Client: The target is Immunity protein 35 domain-containing protein from Nocardioides.

Target sequence: MDVDDARRIAEAELARWNRALTPNRLKDPHATSPDADDEVVVTDIETHSRAWILHFASRRWVRTRAFSDQLVGTCPLVVEKETGSLHKYGSGEYAEFSMWLDETTQ

Starting minibinder: SLQKAIRRLLRKIALVVKELRDADPNYSKDAVVERADELIAPQPADVRSELSKDYLSAAIDFMMAGSSAPSFTRFGDQ

In silico complex, binder last:
Amino acid sequence: MDVDDARRIAEAELARWNRALTPNRLKDPHATSPDADDEVVVTDIETHSRAWILHFASRRWVRTRAFSDQLVGTCPLVVEKETGSLHKYGSGEYAEFSMWLDETTQ
Amino acid sequence: SLQKAIRRLLRKIALVVKELRDADPNYSKDAVVERADELIAPQPADVRSELSKDYLSAAIDFMMAGSSAPSFTRFGDQ
């Protein structure tokens, strides 16, 4: 499979996360839909020997690049080249991701 | 790039969290912060300022929480 396939897999997963967003009525009591700026999108793809690493961020950060618009707690999505398997690391599994990355980086 | 350097530091800090937790399941956030400060100190000024203390503190909280499901938040919502 190629990087465009990996992007589509990651984008499908992010779309699922984006569909679960809710209106932020603390910010705007009249909000009837999720703020599009809160949606997450793929921003960078690293190519490794056995996988692609797909980083993501909010649309707001893509537009503003402001530090306060950064996400915290994220781990990028991993797509294996051979199988197309998507791996999602929890925020507490960042060490496991880091170790995996060290093992596959040659 | 600045983003690449930040990603590398966060990965190293995550390894510190694992190291301390493996040695003592009652490890403290203060111990993690002390080790993280040692990793950050030799970095260029732009890297050091981008990894604000508040951002670092929040990132460490996520690493220590141990969640196996993806979870994250916008930093500015604190």

Consultant: Every structure and outcome here comes from comparing computed predictions, not from measurement.

Client: Does Ala69→Glu in the binder favour binding or disfavour it?

Consultant: Favours it, by prediction, so the substitution is kept. In the binder's C-terminal loop, alanine only grazes target Gly90 and Ser91, whereas glutamate hydrogen-bonds to Ser91. It does so through its backbone, so the benefit may come from how the loop sits.

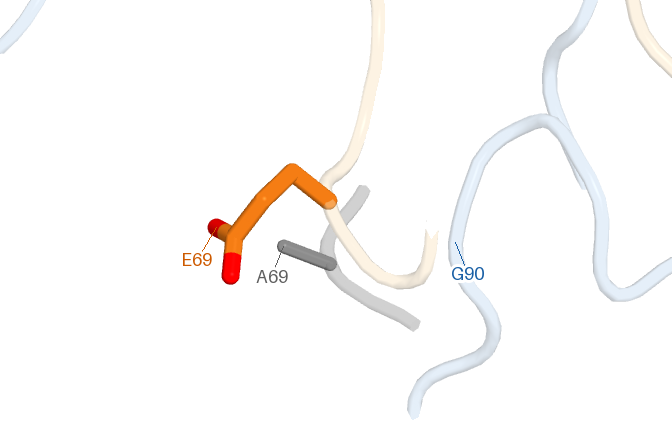
Ala69→Glu near target Gly90, with the old side chain gray, the new one orange and the target blue. The close-ups each come from a single predicted structure, whose polar contacts are dashed; some don't hold up in repeat predictions, and the text doesn't count them.

Client: Should Ala65→Glu go into the affinity-maturation round?

Consultant: Yes; it is predicted to boost binding, and it joins Glu69. Neither residue at this position in the binder's third helix makes a lasting contact with the target, so the contacts don't explain the gain.

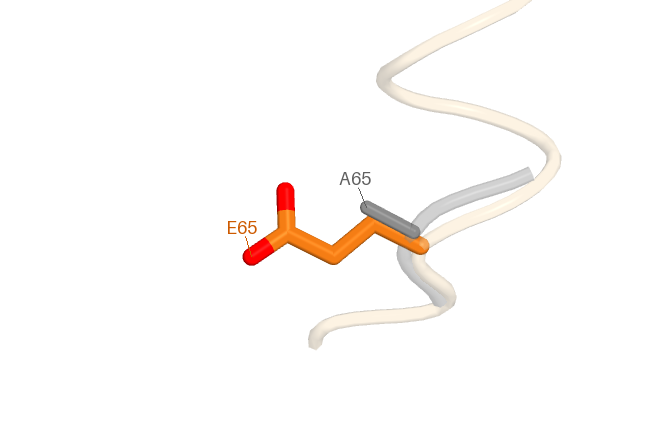
Ala65→Glu, with no target residue near enough to draw.

Client: True or false: compared with the best design so far, Met63→Leu changes binding very little.

Consultant: False; predicted binding deteriorates sharply. Both side chains reach from the third helix to target Tyr94, but in the mutant, binder Phe62 stops resting against target Ser91, and binder Glu69 loses its bond to that residue's backbone. Branched leucine may fit less easily than flexible methionine, disturbing its neighbours.

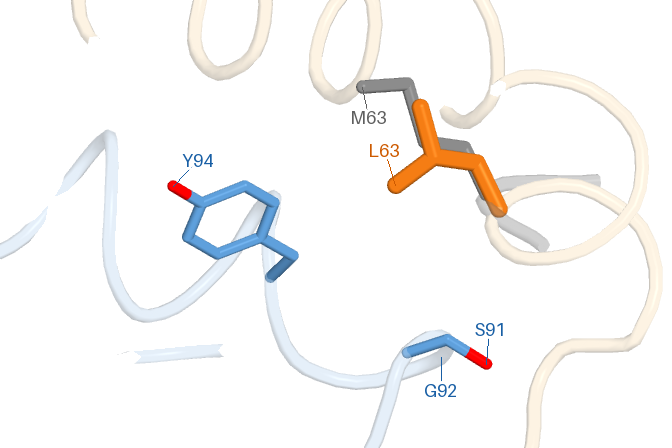
Met63→Leu beside target Ser91, Gly92 and Tyr94.

Client: Does Phe62→Leu help binding or hinder it?

Consultant: Hinders it greatly, in the model. This third-helix phenylalanine lies against target Val72, Gly73 and Ser91. Leucine keeps the first two but trades the Ser91 packing for a hydrogen bond from its backbone, while binder Ser67 and Glu69 lose their bonds to the Ser91 backbone. The broad ring may help hold that arrangement together.

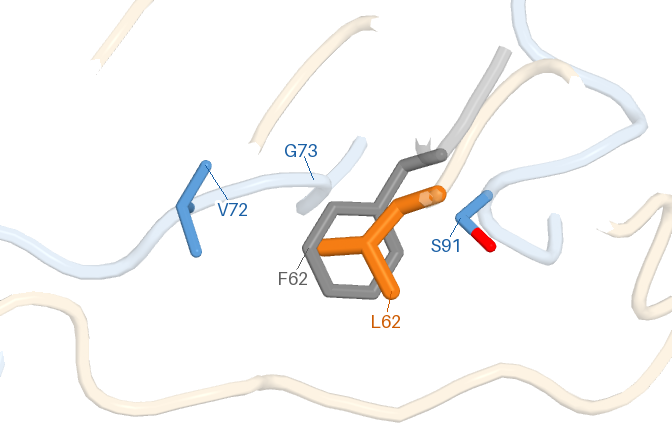
Phe62→Leu with target Val72, Gly73 and Ser91.

Client: Should Phe72→Ala be taken into affinity maturation?

Consultant: No; it is expected to undermine binding severely. From the binder's loop, phenylalanine nestles among target Trp17, Leu21, Val40 and Phe56. Alanine touches only target Leu71, probably leaving that hydrophobic pocket unfilled.

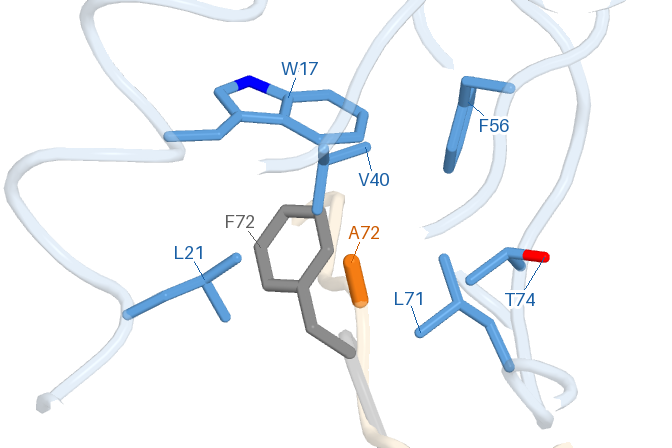
Phe72→Ala among target Trp17, Leu21, Val40, Phe56 and Leu71.

Client: True or false: Phe62→His makes little difference to the best design so far.

Consultant: False; modelled binding falls steeply. Like leucine, histidine keeps target Val72 and Gly73 but swaps packing against Ser91 for a bond from its backbone. A ring alone is apparently not enough, perhaps because this one is smaller and more polar.

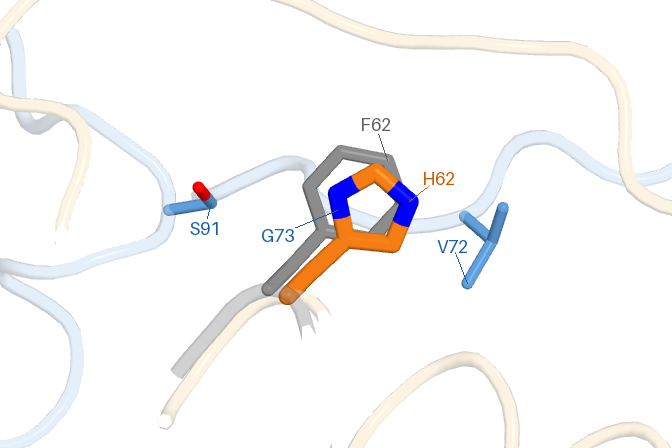
Phe62→His with target Val72, Gly73 and Ser91.

Client: Does Ala58→Leu favour binding or disfavour it?

Consultant: Neither, the prediction suggests, so alanine stays. Leucine extends from the third helix to rest on target Val72, which alanine hardly reaches, but binder Thr73 loses its own packing there. One contact may simply replace the other.

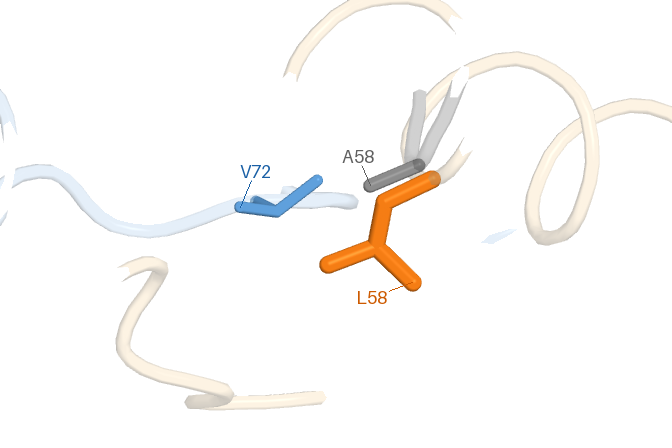
Ala58→Leu next to target Val72.

Client: Does Ser67→Leu belong in the affinity-maturation round?

Consultant: No; computed binding is much weaker. The backbone of this loop serine hydrogen-bonds with those of target Ser91 and Gly92. Leucine keeps only the Gly92 link, and binder Glu69 also loses its bond to the Ser91 backbone. A bulky side chain may distort this closely fitted stretch.

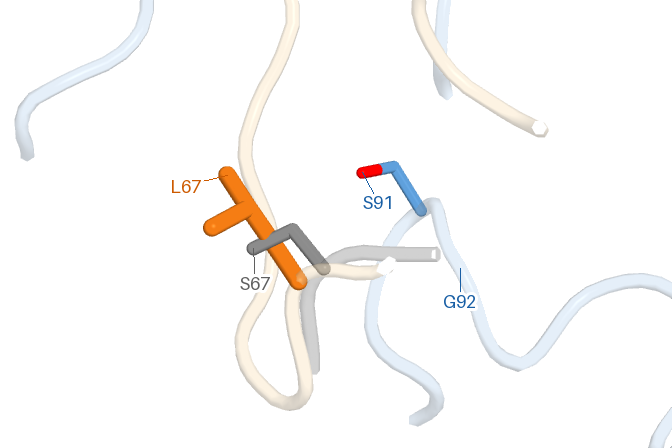
Ser67→Leu beside target Ser91 and Gly92.

Client: True or false: the reversion Glu69→Ala, with Glu65 now present, changes binding very little.

Consultant: False; predicted binding deteriorates greatly, so glutamate stays. Alanine gives up the hydrogen bonds to target Ser91, and farther along the loop, binder Arg74 loses its salt bridge with target Asp69. In this design, glutamate seems to help position the loop.

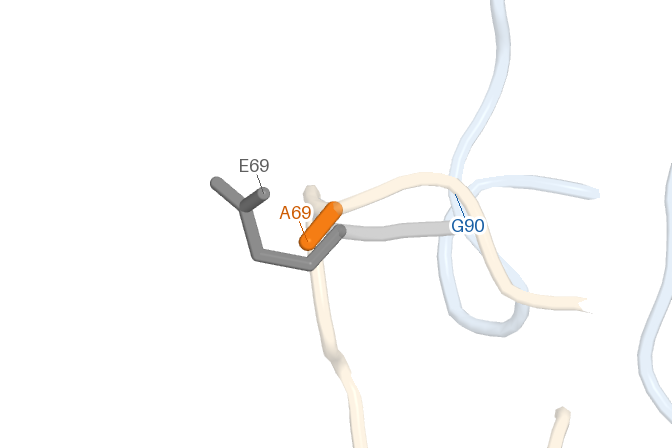
Glu69→Ala near target Gly90.

Client: Does Arg7→Tyr work for binding or against it?

Consultant: Strongly against it, by prediction. Arginine, in the binder's first helix, forms salt bridges with target Asp44 and Glu46 and leans on His55. Uncharged tyrosine keeps only His55. Binder Lys4 picks up a salt bridge to Asp44, but apparently cannot replace arginine at this acidic patch.

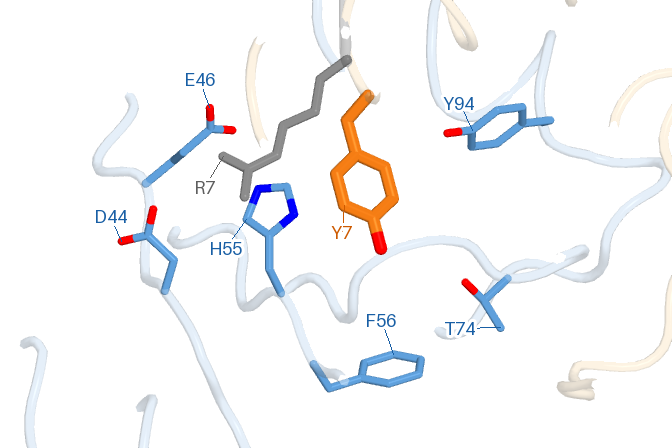
Arg7→Tyr with target residues including Asp44, Glu46 and His55.

Client: Should Gly66→Leu go forward to affinity maturation?

Consultant: No; it is predicted to weaken binding greatly. This loop glycine just brushes target Gly92. Leucine finds no stable partner, and neighbouring binder Ser67 loses its backbone bond with target Ser91. Glycine allows backbone angles that other residues resist, which the turn out of the helix may need.

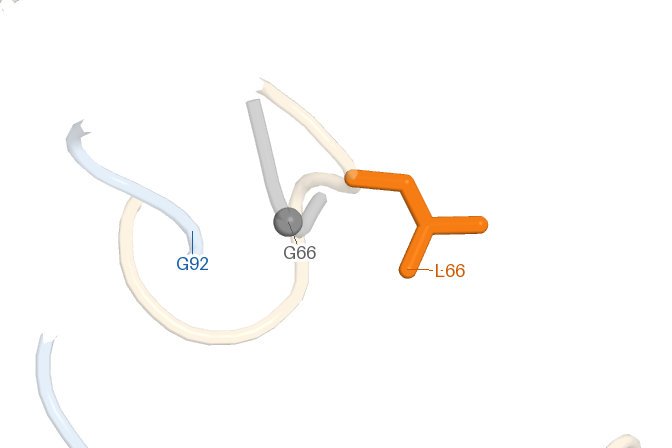
Gly66→Leu near target Gly92.

Client: True or false: against the best design so far, Leu51→Glu changes binding very little.

Consultant: False; modelled binding improves, and the substitution is carried forward with Glu65 and Glu69. Leucine in the third helix has no consistent target contact, while glutamate lies against target Phe67. Binder Leu2 and Ile6 also meet that ring as binder Ser52 leaves it, and binder Gln3 reaches target Trp61. Glutamate forms no salt bridge with the target, so the gain may come from a shifted pose that engages more of the first helix.

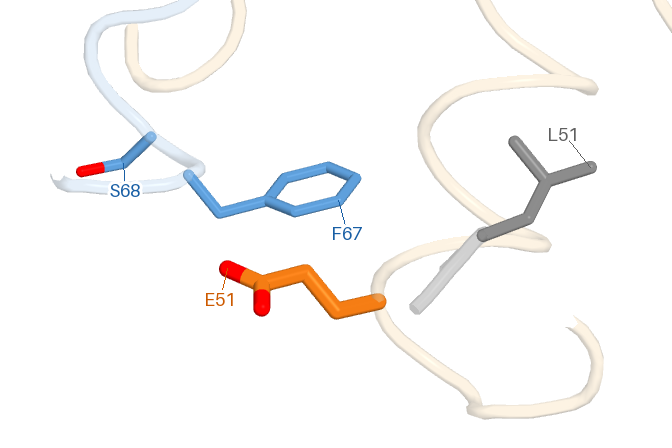
Leu51→Glu near target Phe67 and Ser68, with the old binder laid onto the new pose.

Client: Does Thr73→Val favour binding or disfavour it?

Consultant: Neither, according to the model, so threonine stays. Both loop residues touch target Val72 and hydrogen-bond with it backbone to backbone. They are similar in shape, and threonine's hydroxyl seems dispensable.

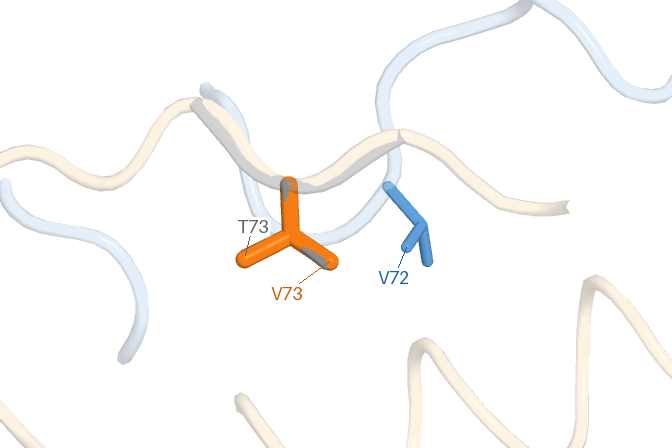
Thr73→Val beside target Val72.

Client: Should the binder's Ser68→Gln go into the affinity-maturation round?

Consultant: Optional; predicted binding seems unaffected, and serine is retained. Serine in this loop only skims target Gly90 and Glu93. The longer glutamine settles against Glu93, but that contact appears to add little.

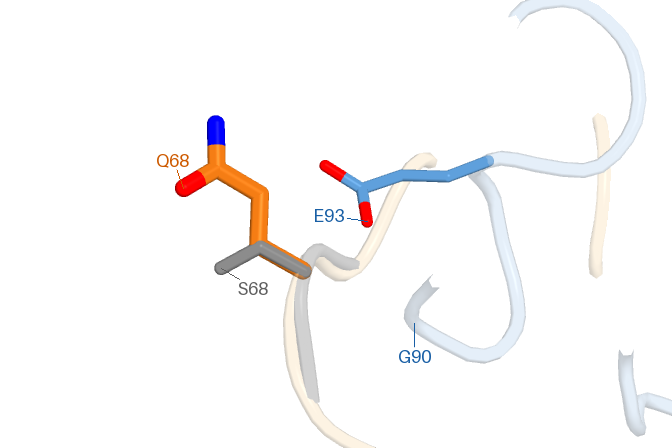
Ser68→Gln near target Gly90 and Glu93.

Client: True or false: with Glu51 now in place, Glu69→Ala changes binding very little.

Consultant: True, as predicted here, though glutamate is kept. This time alanine preserves the backbone's hydrogen bonds to target Ser91, which it lost in the earlier reversion. That suggests the bonds matter more than the side chain, and that the pose with Glu51 can hold them without help from Glu69.

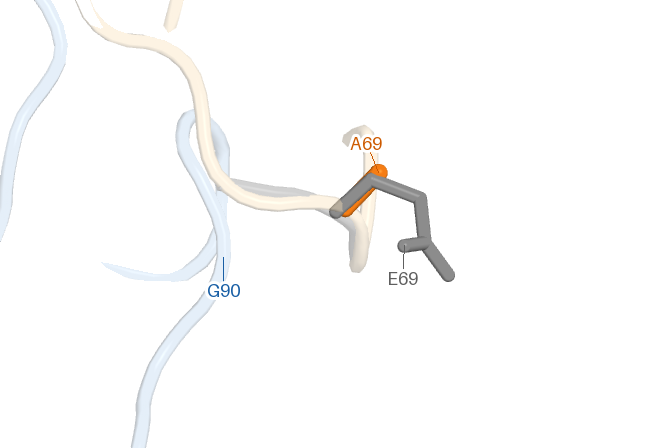
Glu69→Ala in the Glu51 design, near target Gly90.

Client: Does Phe62→Met help binding or hinder it?

Consultant: Hinders it, the computation says, so phenylalanine stays. Methionine keeps target Val72 and Gly73 and bonds to Ser91 through its backbone, but no longer packs against it, and binder Glu69 loses its Ser91 bonds. Every replacement tried here gives up that packing, which points to phenylalanine's size and shape.

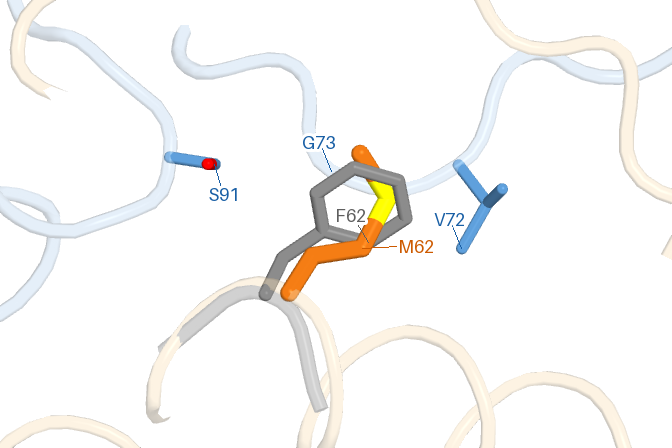
Phe62→Met with target Val72, Gly73 and Ser91.

Client: Should Leu15→Phe be included in affinity maturation?

Consultant: Optional; expected binding is about the same, and leucine stays. Either side chain reaches from the first helix to target Ser98 and Met99. The ring adds no partner, while binder Arg11 loses touch with target Phe97, and binder Lys18 with target Ala95, at no evident cost.

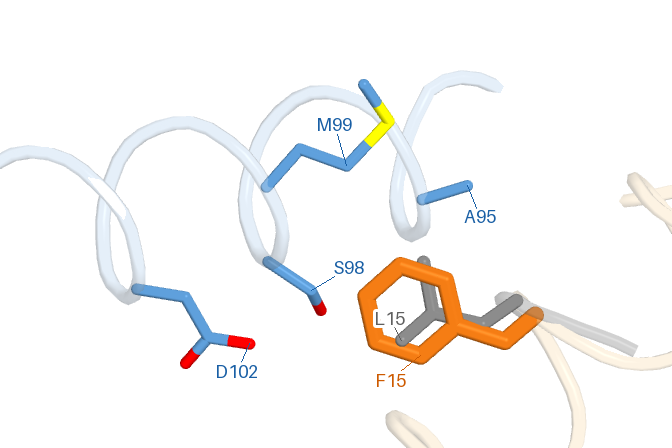
Leu15→Phe near target Ala95, Ser98, Met99 and Asp102.

Client: Which design is best overall?

Consultant: The mutant combining Leu51→Glu, Ala65→Glu and Ala69→Glu. It is predicted to bind far better than the starting design, and its interface is modelled with confidence.

Final sequence: SLQKAIRRLLRKIALVVKELRDADPNYSKDAVVERADELIAPQPADVRSEESKDYLSAAIDFMMEGSSEPSFTRFGDQ

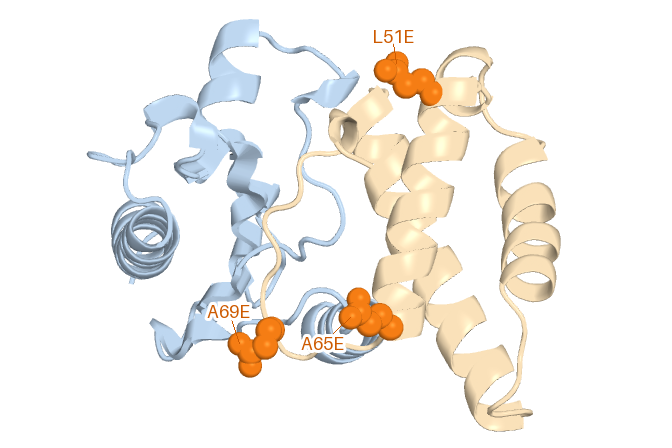
The whole final complex, with the target pale blue, the binder pale orange and the side chains that differ from the start as orange spheres.

Client: What does this target want from a binder?

Consultant: The predictions favour phenylalanine at binder position 72, in the pocket of target Trp17, Val40 and Phe56, and another at 62, across target Val72, Gly73 and Ser91. They also favour positively charged arginine at 7, facing target Asp44 and Glu46, and methionine at 63, against target Tyr94.

The binder's loop attaches largely through backbone hydrogen bonds, with positions 67 and 69 meeting target Ser91, and 73, 75 and 76 running along target Val72, Gln70 and Ser68. Small residues appear to suit binder positions 66 and 67. Glutamate is favoured at 51, beside target Phe67, and at 65 for reasons that are unclear; at 69 it seems to matter only when the Ser91 bonds need support.

The predictions argue against shrinking binder Phe72, replacing Phe62, trading Arg7 for tyrosine, or putting leucine at 63, 66 or 67. Extra bulk at 15, 58 or 68, or valine at 73, is tolerated but brings no predicted gain.